# An antibody Fv against bacterial ribosomal protein bL21

We began with an antibody Fv modelled against bL21, a protein of the bacterial large ribosomal subunit. Every structure and every effect on binding described here was computed, not measured.

The target: MHAIFKTGGKQYRVKAGDEFNVEKLADAEAGSEITFDSVLAVGDGDDIAVGQPLVEGATVKATVVDNHRGPKIIVFKKKRRKKYRKKQGHRQSFTRIRITDVVAG

The starting design: VH: QVQLQQSGPEDVKPGASVKISCKASGYSISDDDLAWNWVKQSPGKGLEWLAHIFLIGFTDYNPSLKSRATLTVDKSSSTVYLELRSLTSEDSSVYYCARSAKLDGSYKMVYWGQGTTVTVSS VL: DIVMTQTPSSLPVSLGDQASISCRSSQSLVNRKGDNKLEWYLQKPGQSPKLLIYKASNRYSGVPDRFSGSGSGTDFTLKISRVEAEDLGIYYCFQGPSDPFTFGAGTKLELK

Predicted structure:
């Protein structure tokens, strides 16, 4: 059973057991269970339900693994005439989740 | 009425790649019915399902392709592409595209292209 | 992979004969809804395959009623009550419940 669901402005294709980072989820504590109902498609084989835009009754269940910030990335700016270089640091906030169940509705 | 037109025949050498196109014309029944398949027919072996793509984001490949294949879709031109890499003589076949229609809650291969002959010879 | 076994491989007929083609799957083709997910395709000489039957027994639009599908679970049959010249070609069964999807090896319906 696979689903496509949307969270944090991004879409994910998932099955039970998948583990990955999403955009930070408000009020999500490590070890808690989250249910996503923004399911765009769900199914197996040639039996795929496609939402318009959402599949009614379909859900994706997950456990919060942790909340963290990603590694620091460095952004360079360079001016041609002066060999100017500028470093800027940025760290993205994430929630790591593990998919526990995909319910077709 | 949906009509599928595939690209012309390919004569290639072992180790090469080929990219076959499949263009839909006519009007679509519904955007949620847009599912595409590729089917291979080799001499003496009949039909083999290769891959499908649902435009919402389900893409699956027959493991027999050994990760040598990629499906892509150009929505603006209603064209699906099958790329096959690292070709051998076993890849010499006719390749069909098929667009599915939703029949009684599931997707069935209803609209078929004319086939593209690929010949791999040294 | 689900193996689809068709018999016979070749079926010589005279026009007007009844024809019967068997397809057996290595696993049940029943989905969670209780549907038998077996399809039949006909490929006429020089043509692309065409869908005849879906869900084991449902004729696709425009398929003549001399074609009938039956069976359940792992054993399926396609019957043609009165063979016509346009029915000649290769018949394939196909399963879609299990990835990868698989075809039978085909049954060639040909004149004696």
């Amino acid at each position: 059973m696979h689903a496509i669901f949307k969270t944090g402005g991004k879409q994910y294709r998932v099955k039970a057991g998948d583990e990955f980072n999403v955009e930070k989820l408000a009020d999500a504590e490590a070890g808690s269970e989250i249910t996503f109902d923004s399911v765009l498609a769900v199914g197996d084989g040639d039996d795929i339900a496609v939402g318009q835009p959402l599949v009614e009754g379909a859900t994706v269940k997950a456990t919060v693994v942790d909340n963290h910030r990603g590694p620091k990335i460095i952004v360079f700016k360079k001016k041609r005439r002066k060999k100017y270089r500028k470093k800027q640091g940025h760290r993205q906030s994430f929630t790591r989740i593990r998919i526990t169940d995909v319910v077709a509705g | 009425q949906v009509q599928l037109q595939q690209s012309g025949p390919e004569d290639v050498k072992p180790g090469a790649s080929v990219k076959i196109s499949c263009k839909a014309s006519g009007y679509s029944i519904s955007d949620d019915d847009l599912a595409w398949n590729w089917v291979k027919q080799s001499p003496g072996k009949g039909l083999e399902w290769l891959a499908h793509i649902f435009l919402i984001g389900f893409t699956d490949y027959n493991p027999s392709l050994k990760s040598r294949a990629t499906l892509t879709v150009d929505k603006s031109s209603s064209t699906v592409y099958l790329e096959l890499r690292s070709l051998t003589s076993e890849d010499s076949s006719v390749y069909y595209c098929a667009r599915s229609a939703k029949l009684d809650g599931s997707y069935k291969m209803v609209y078929w292209g004319q086939g593209t002959t690929v010949t791999v010879s040294s | 992979d689900i193996v689809m076994t068709q018999t016979p491989s070749s079926l010589p007929v005279s026009l007007g004969d009844q024809a019967s083609i068997s397809c057996r799957s290595s696993q049940s083709l029943v989905n969670r809804k209780g549907d038998n997910k077996l399809e039949w395709y006909l490929q006429k000489p020089g043509q692309s395959p065409k869908l005849l039957i879906y869900k084991a027994s449902n004729r696709y639009s425009g398929v003549p009623d001399r074609f009938s599908g039956s069976g359940s679970g792992t054993d399926f049959t396609l019957k043609i009550s009165r063979v016509e010249a346009e029915d000649l070609g290769i018949y394939y069964c196909f399963q879609g419940p299990s990835d990868p999807f698989t075809f039978g090896a085909g049954t060639k319906l040909e004149l004696k």

H: and L: mark the antibody's heavy and light chains, each numbered sequentially, and residues without a prefix are the target's.

The Fv sat across two neighbouring patches. CDR-H2 covered a largely hydrophobic strand surface including Ile4, Ala41 and Ile48, with Arg13 alongside. CDR-H3, CDR-L1 and CDR-L3 gathered around the acidic stretch from Asp44 to Asp47. This was our first working design.

## The strand surface and the acidic stretch

With leucine in place of H:Gly57 and glutamate in place of H:Phe58, the model found binding much less likely. In CDR-H2, the glycine had only grazed the target, but the phenylalanine had rested on His2, Ala3, Ile4, Arg13, Ala41 and Ile48. No reliable pose emerged. Trading that ring for a charge was probably costly, though the leucine may have contributed.

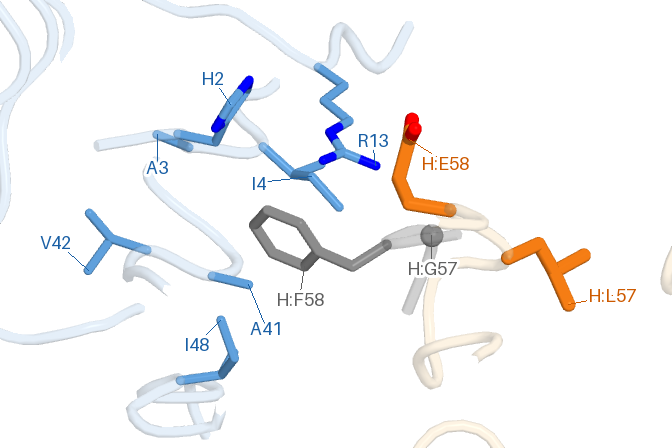
Glutamate at H:58 and leucine at H:57, overlaid on the earlier pose near Ile4, Arg13 and Ala41, with old side chains gray, new ones orange and target residues blue. These views use one predicted model apiece and draw its polar contacts as dashes; the text goes by what most predictions agree on, which may be fewer bonds.

Arginine in place of H:Lys102, with serine in place of L:Lys37, left predicted binding about the same, so neither was kept. The CDR-H3 arginine merely brushed Ile48 and Val50. In CDR-L1, salt bridges to Asp46 and Asp47 gave way to a serine hydrogen bond to Asp46. Asp47 also lost its hydrogen bond to L:Asn31 but paired with L:Lys33, perhaps compensating.

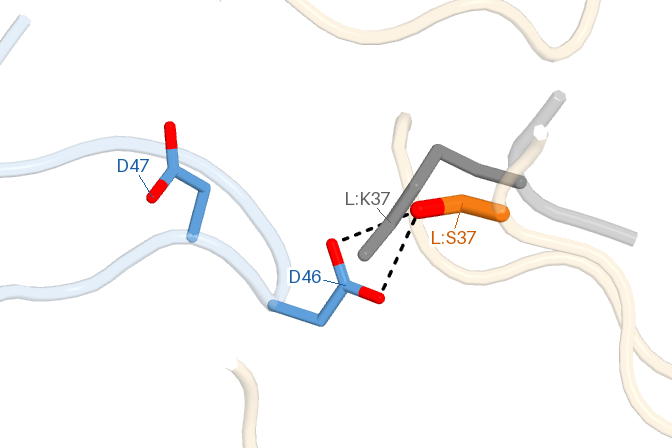
Serine in place of L:Lys37, beside Asp46 and Asp47.

Histidine in place of H:Ser106 and proline in place of H:Tyr107 were expected to hurt. These CDR-H3 residues had lain against Asp46, Asp47 and Ile48, with a backbone hydrogen bond joining the tyrosine to Asp46. The new pose was uncertain, but proline, rigid and lacking an amide hydrogen, could have disrupted that pairing.

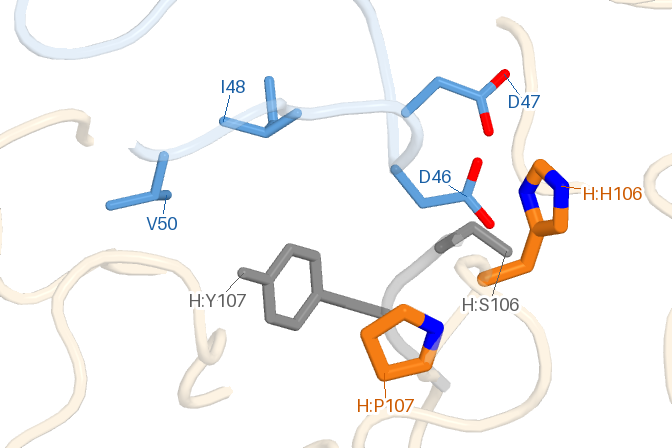
Histidine at H:106 and proline at H:107, overlaid on the earlier pose near Asp46, Asp47 and Ile48.

The next design carried isoleucine in place of H:Asp60, methionine in place of H:Tyr107 and serine in place of L:Gly96. By the model, it was less likely to bind, and its placement was unclear. Isoleucine could not preserve the CDR-H2 salt bridge to Arg13, and the other two mutations altered residues whose backbones had bonded to Asp46.

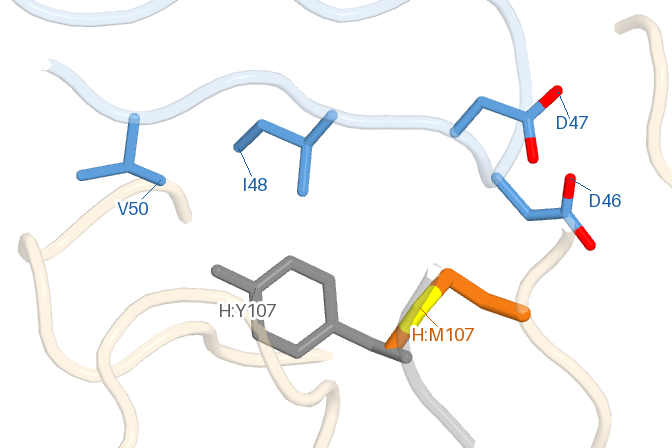
Methionine in place of H:Tyr107, near Asp46 and Ile48.

Serine in place of H:Asp32, tyrosine in place of H:Phe58 and alanine in place of H:Ser106 lowered the modelled chance of binding. The CDR-H1 aspartate had only skimmed Val50 and Gln52. Adding a hydroxyl on the hydrophobic surface, or removing one beside Asp46 and Asp47, may have mattered more, but there was no dependable pose to check.

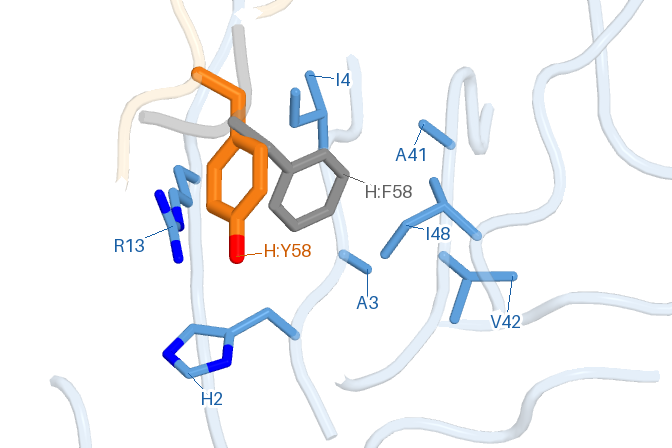
Tyrosine at H:58, overlaid on the earlier pose near Ile4, Ala41 and Ile48.

Tryptophan in place of H:Asp60, together with histidine in place of L:Lys37, was expected to hurt badly. Both original residues had formed salt bridges, and the model could not place this design with confidence. Since losing the lysine had been tolerated earlier, suspicion fell on the bulky, uncharged ring replacing Arg13's partner.

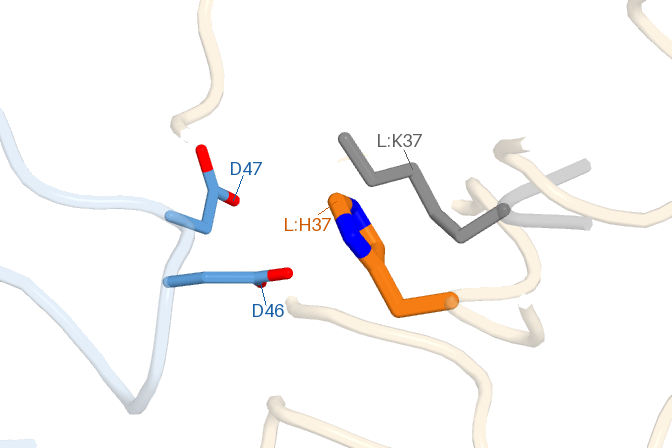
Histidine in place of L:Lys37, beside Asp46 and Asp47.

Then came histidine in place of H:Asp32, arginine in place of H:Phe54 and arginine in place of L:Lys37. The model judged binding far less likely and settled on no pose. The first mutation altered a marginal contact and the third conserved a charge, so a plausible culprit was arginine where the CDR-H2 phenylalanine had covered Ile48. The starting Fv remained our working design.

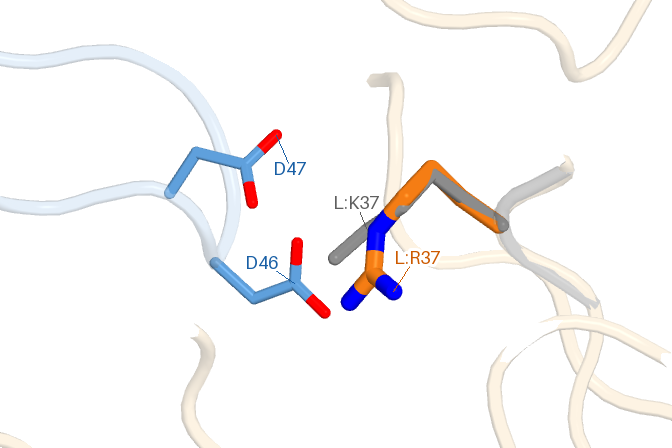
Arginine at L:37, overlaid on the earlier pose beside Asp46 and Asp47.

## Around Ile48, Val50 and Gln52

Valine in place of H:Ile56, tryptophan in place of H:Tyr107 and serine in place of L:Lys37 were expected to help, and all three entered the working design. In CDR-H2, valine kept Leu40 and Ala41, exchanged Ile4 for Val50 and made a backbone hydrogen bond to Gln11. Tryptophan preserved the tyrosine's contacts and added a hydrogen bond to the Ile48 backbone, presumably through its indole NH.

The serine again bonded to Asp46, while Asp47 traded L:Asn31 for salt bridges with L:Arg32 and L:Lys33. Its earlier appearance in a neutral design suggested that the heavy-chain mutations mattered more, though neither was isolated.

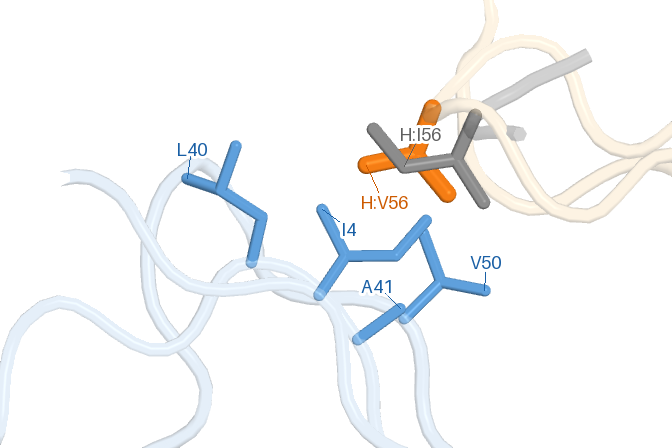
Valine in place of H:Ile56, among Ile4, Leu40, Ala41 and Val50.

With leucine in place of H:Asp32 and tyrosine in place of L:Pro97, binding became more likely by the model, and both were carried forward. Leucine settled against Gln52, whereas the aspartate had just grazed Val50. The CDR-L3 tyrosine, like the proline, hardly reached Gly45, so any contribution from it was not evident in the contacts.

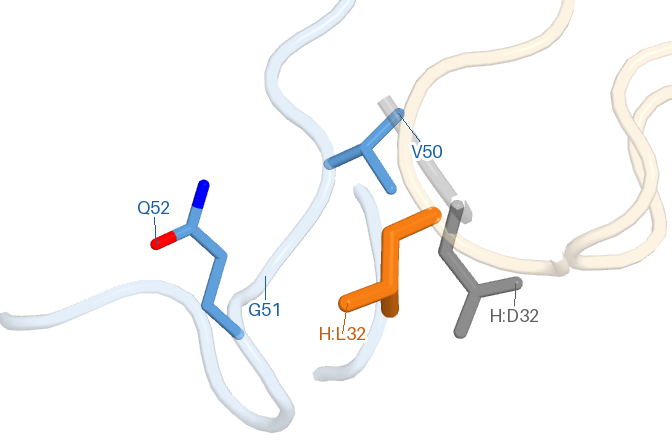
Leucine in place of H:Asp32, near Val50, Gly51 and Gln52.

A design with asparagine in place of H:Asp60, aspartate in place of H:Ser106 and tryptophan in place of L:Tyr97 was predicted to be much less likely to bind, and was dropped. It had no trustworthy pose, but charge offered two possible reasons: Arg13 lost its acidic partner, and a carboxylate arrived at a position that had touched Asp46.

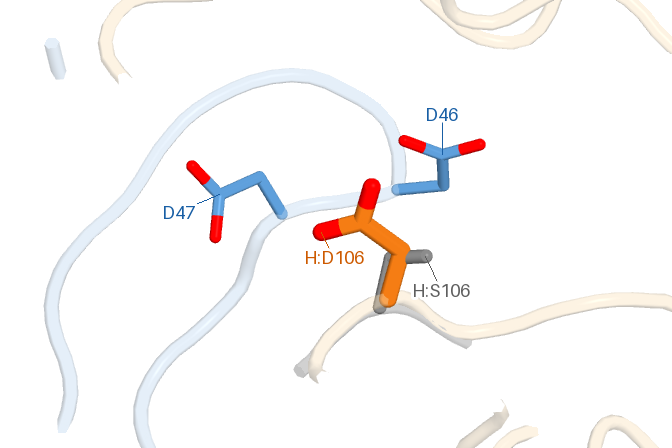
Aspartate in place of H:Ser106, beside Asp46 and Asp47.

Aspartate in place of H:Leu34, leucine in place of H:Ser100 and arginine in place of H:Lys102 raised the modelled likelihood of binding and joined the working design. The first two, in CDR-H1 and CDR-H3, made no lasting target contact, and the arginine only brushed Val50. Nearby, H:Asp33 now rested on Val50. The loops may have shifted, but the mutated residues' own contacts did not explain the gain.

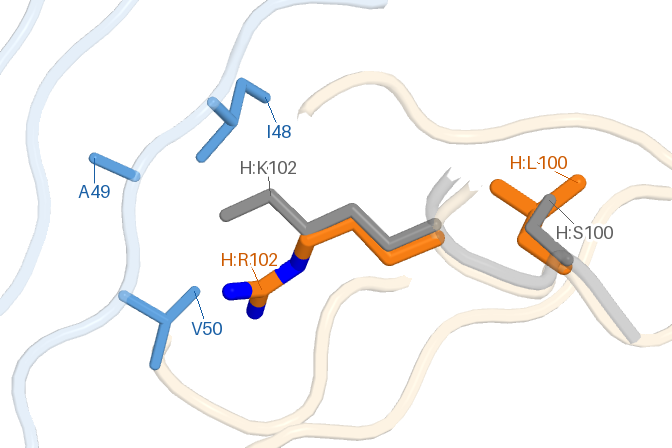
Arginine at H:102 and leucine at H:100, with Ile48, Ala49 and Val50.

Threonine in place of H:Val56 and phenylalanine in place of H:Trp107 were expected to hurt greatly. Threonine, similar in size but polar, kept Val50 and lost Leu40 and Ala41. Phenylalanine still lay on Ile48, but its ring could not donate a hydrogen bond. H:Arg102 bonded to the Ile48 backbone instead, apparently without making up the losses.

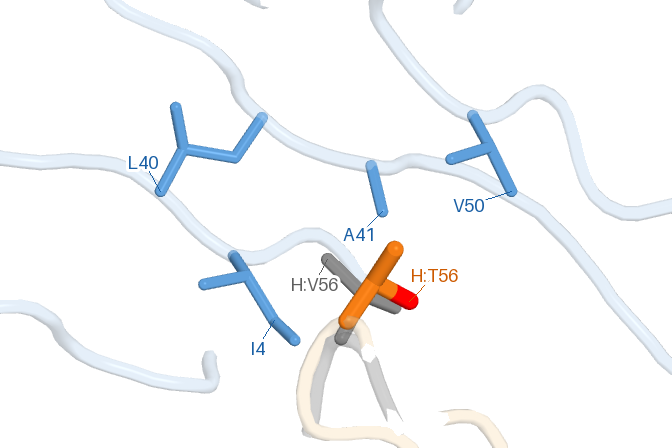
Threonine in place of H:Val56, near Leu40, Ala41 and Val50.

## The surroundings of Asp46 and Arg13

What about arginine in place of L:Glu39, with threonine in place of L:Tyr97? The model found that design far less likely to bind. In CDR-L1, arginine turned a like-charge encounter with Asp46 into a salt bridge, and L:Phe101 also gained contact with Asp46. However, H:Lys108 lost its own bridge there, and H:Asp33 left Val50. The threonine still only grazed Gly45. Perhaps the arginine displaced a better-placed partner.

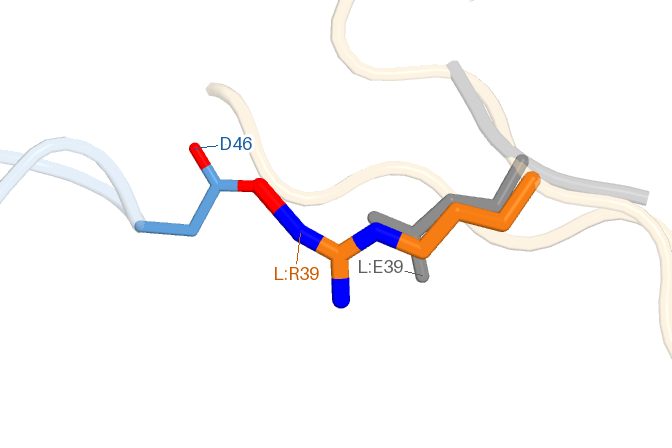
Arginine in place of L:Glu39, beside Asp46.

Leucine in place of H:Phe54, leucine in place of H:Lys108 and serine in place of L:Phe101 sharply reduced the predicted chance of binding. H:Leu54 still reached Ile48, but the CDR-H3 salt bridge to Asp46 and the CDR-L3 contact with Gly45 vanished. H:Ser106 and H:Asp33 lost their packing too. Looser contact with the acidic stretch was a likely cause, and the working design stood.

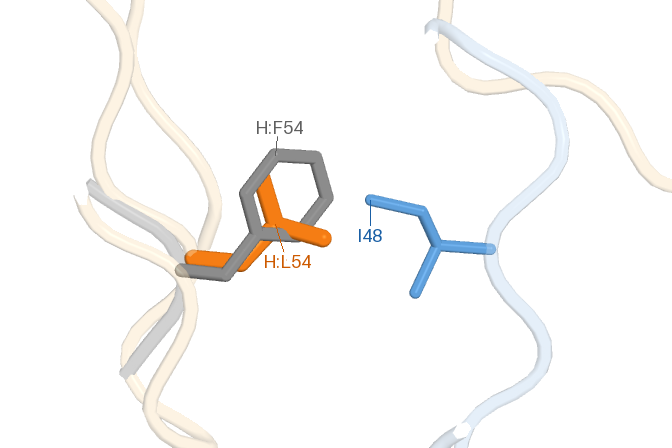
Leucine in place of H:Phe54, beside Ile48.

Threonine in place of H:Ser30 and isoleucine in place of H:Thr59 were expected to help, and both were kept. The CDR-H1 position had no steady target contact before or after, and the CDR-H2 position retained its backbone hydrogen bond to Arg13. The contacts left this gain unexplained.

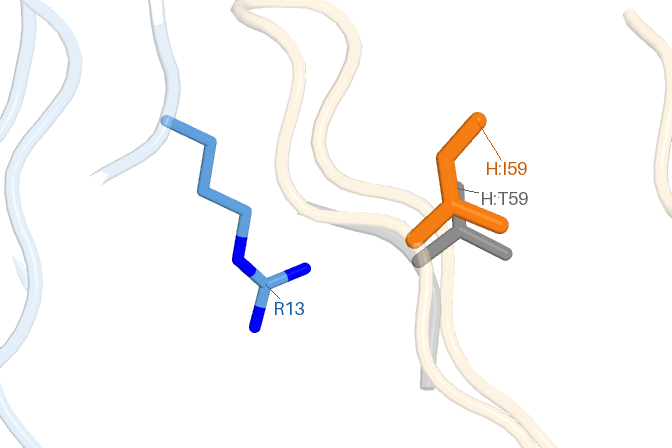
Isoleucine in place of H:Thr59, beside Arg13.

Histidine in place of H:Asp60, with tyrosine in place of L:Gly96, made binding much less likely by the model, and neither was kept. No convincing pose was found. Histidine removed the negative charge facing Arg13, while tyrosine may have crowded the spot where the CDR-L3 glycine had met the Asp46 backbone.

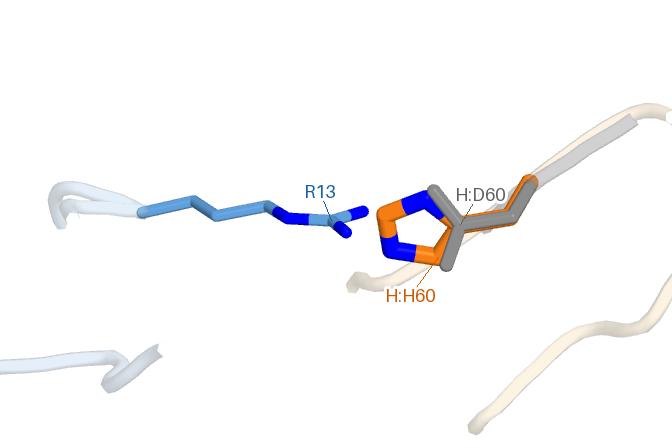
Histidine at H:60, overlaid on the earlier pose beside Arg13.

## The whole interface

The best design overall was the one that added H:Thr30 and H:Ile59 to the three sets of mutations already kept. By the model, it was far more likely to bind than the start, and its interface was predicted with confidence.

Its sequence: VH: QVQLQQSGPEDVKPGASVKISCKASGYSITDLDDAWNWVKQSPGKGLEWLAHIFLVGFIDYNPSLKSRATLTVDKSSSTVYLELRSLTSEDSSVYYCARLARLDGSWKMVYWGQGTTVTVSS VL: DIVMTQTPSSLPVSLGDQASISCRSSQSLVNRKGDNSLEWYLQKPGQSPKLLIYKASNRYSGVPDRFSGSGSGTDFTLKISRVEAEDLGIYYCFQGYSDPFTFGAGTKLELK

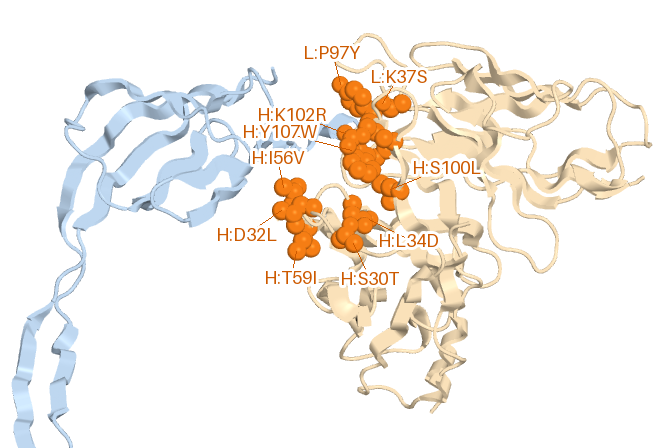
The final complex, with the target pale blue, the Fv pale orange and side chains that differ from the start as orange spheres.

So what did this target want? Mutations always came in groups, so the lessons for single positions remained inferences. On the strand surface, the predictions favored nonpolar side chains: phenylalanines at H:54 and H:58, and valine at H:56. They favored tryptophan at H:107, which both covered Ile48 and bonded to its backbone, and aspartate at H:60 opposite Arg13.

Around the acidic stretch, they favored lysine at H:108 for Asp46, basic residues at L:32 and L:33 for Asp47, glycine at L:96 and phenylalanine at L:101. Serine sufficed at L:37 and H:106.

The predictions argued against putting charged or polar groups on the hydrophobic surface, removing Arg13's acidic partner, placing proline at H:107, or adding a positive charge that displaced Asp46's existing salt bridge.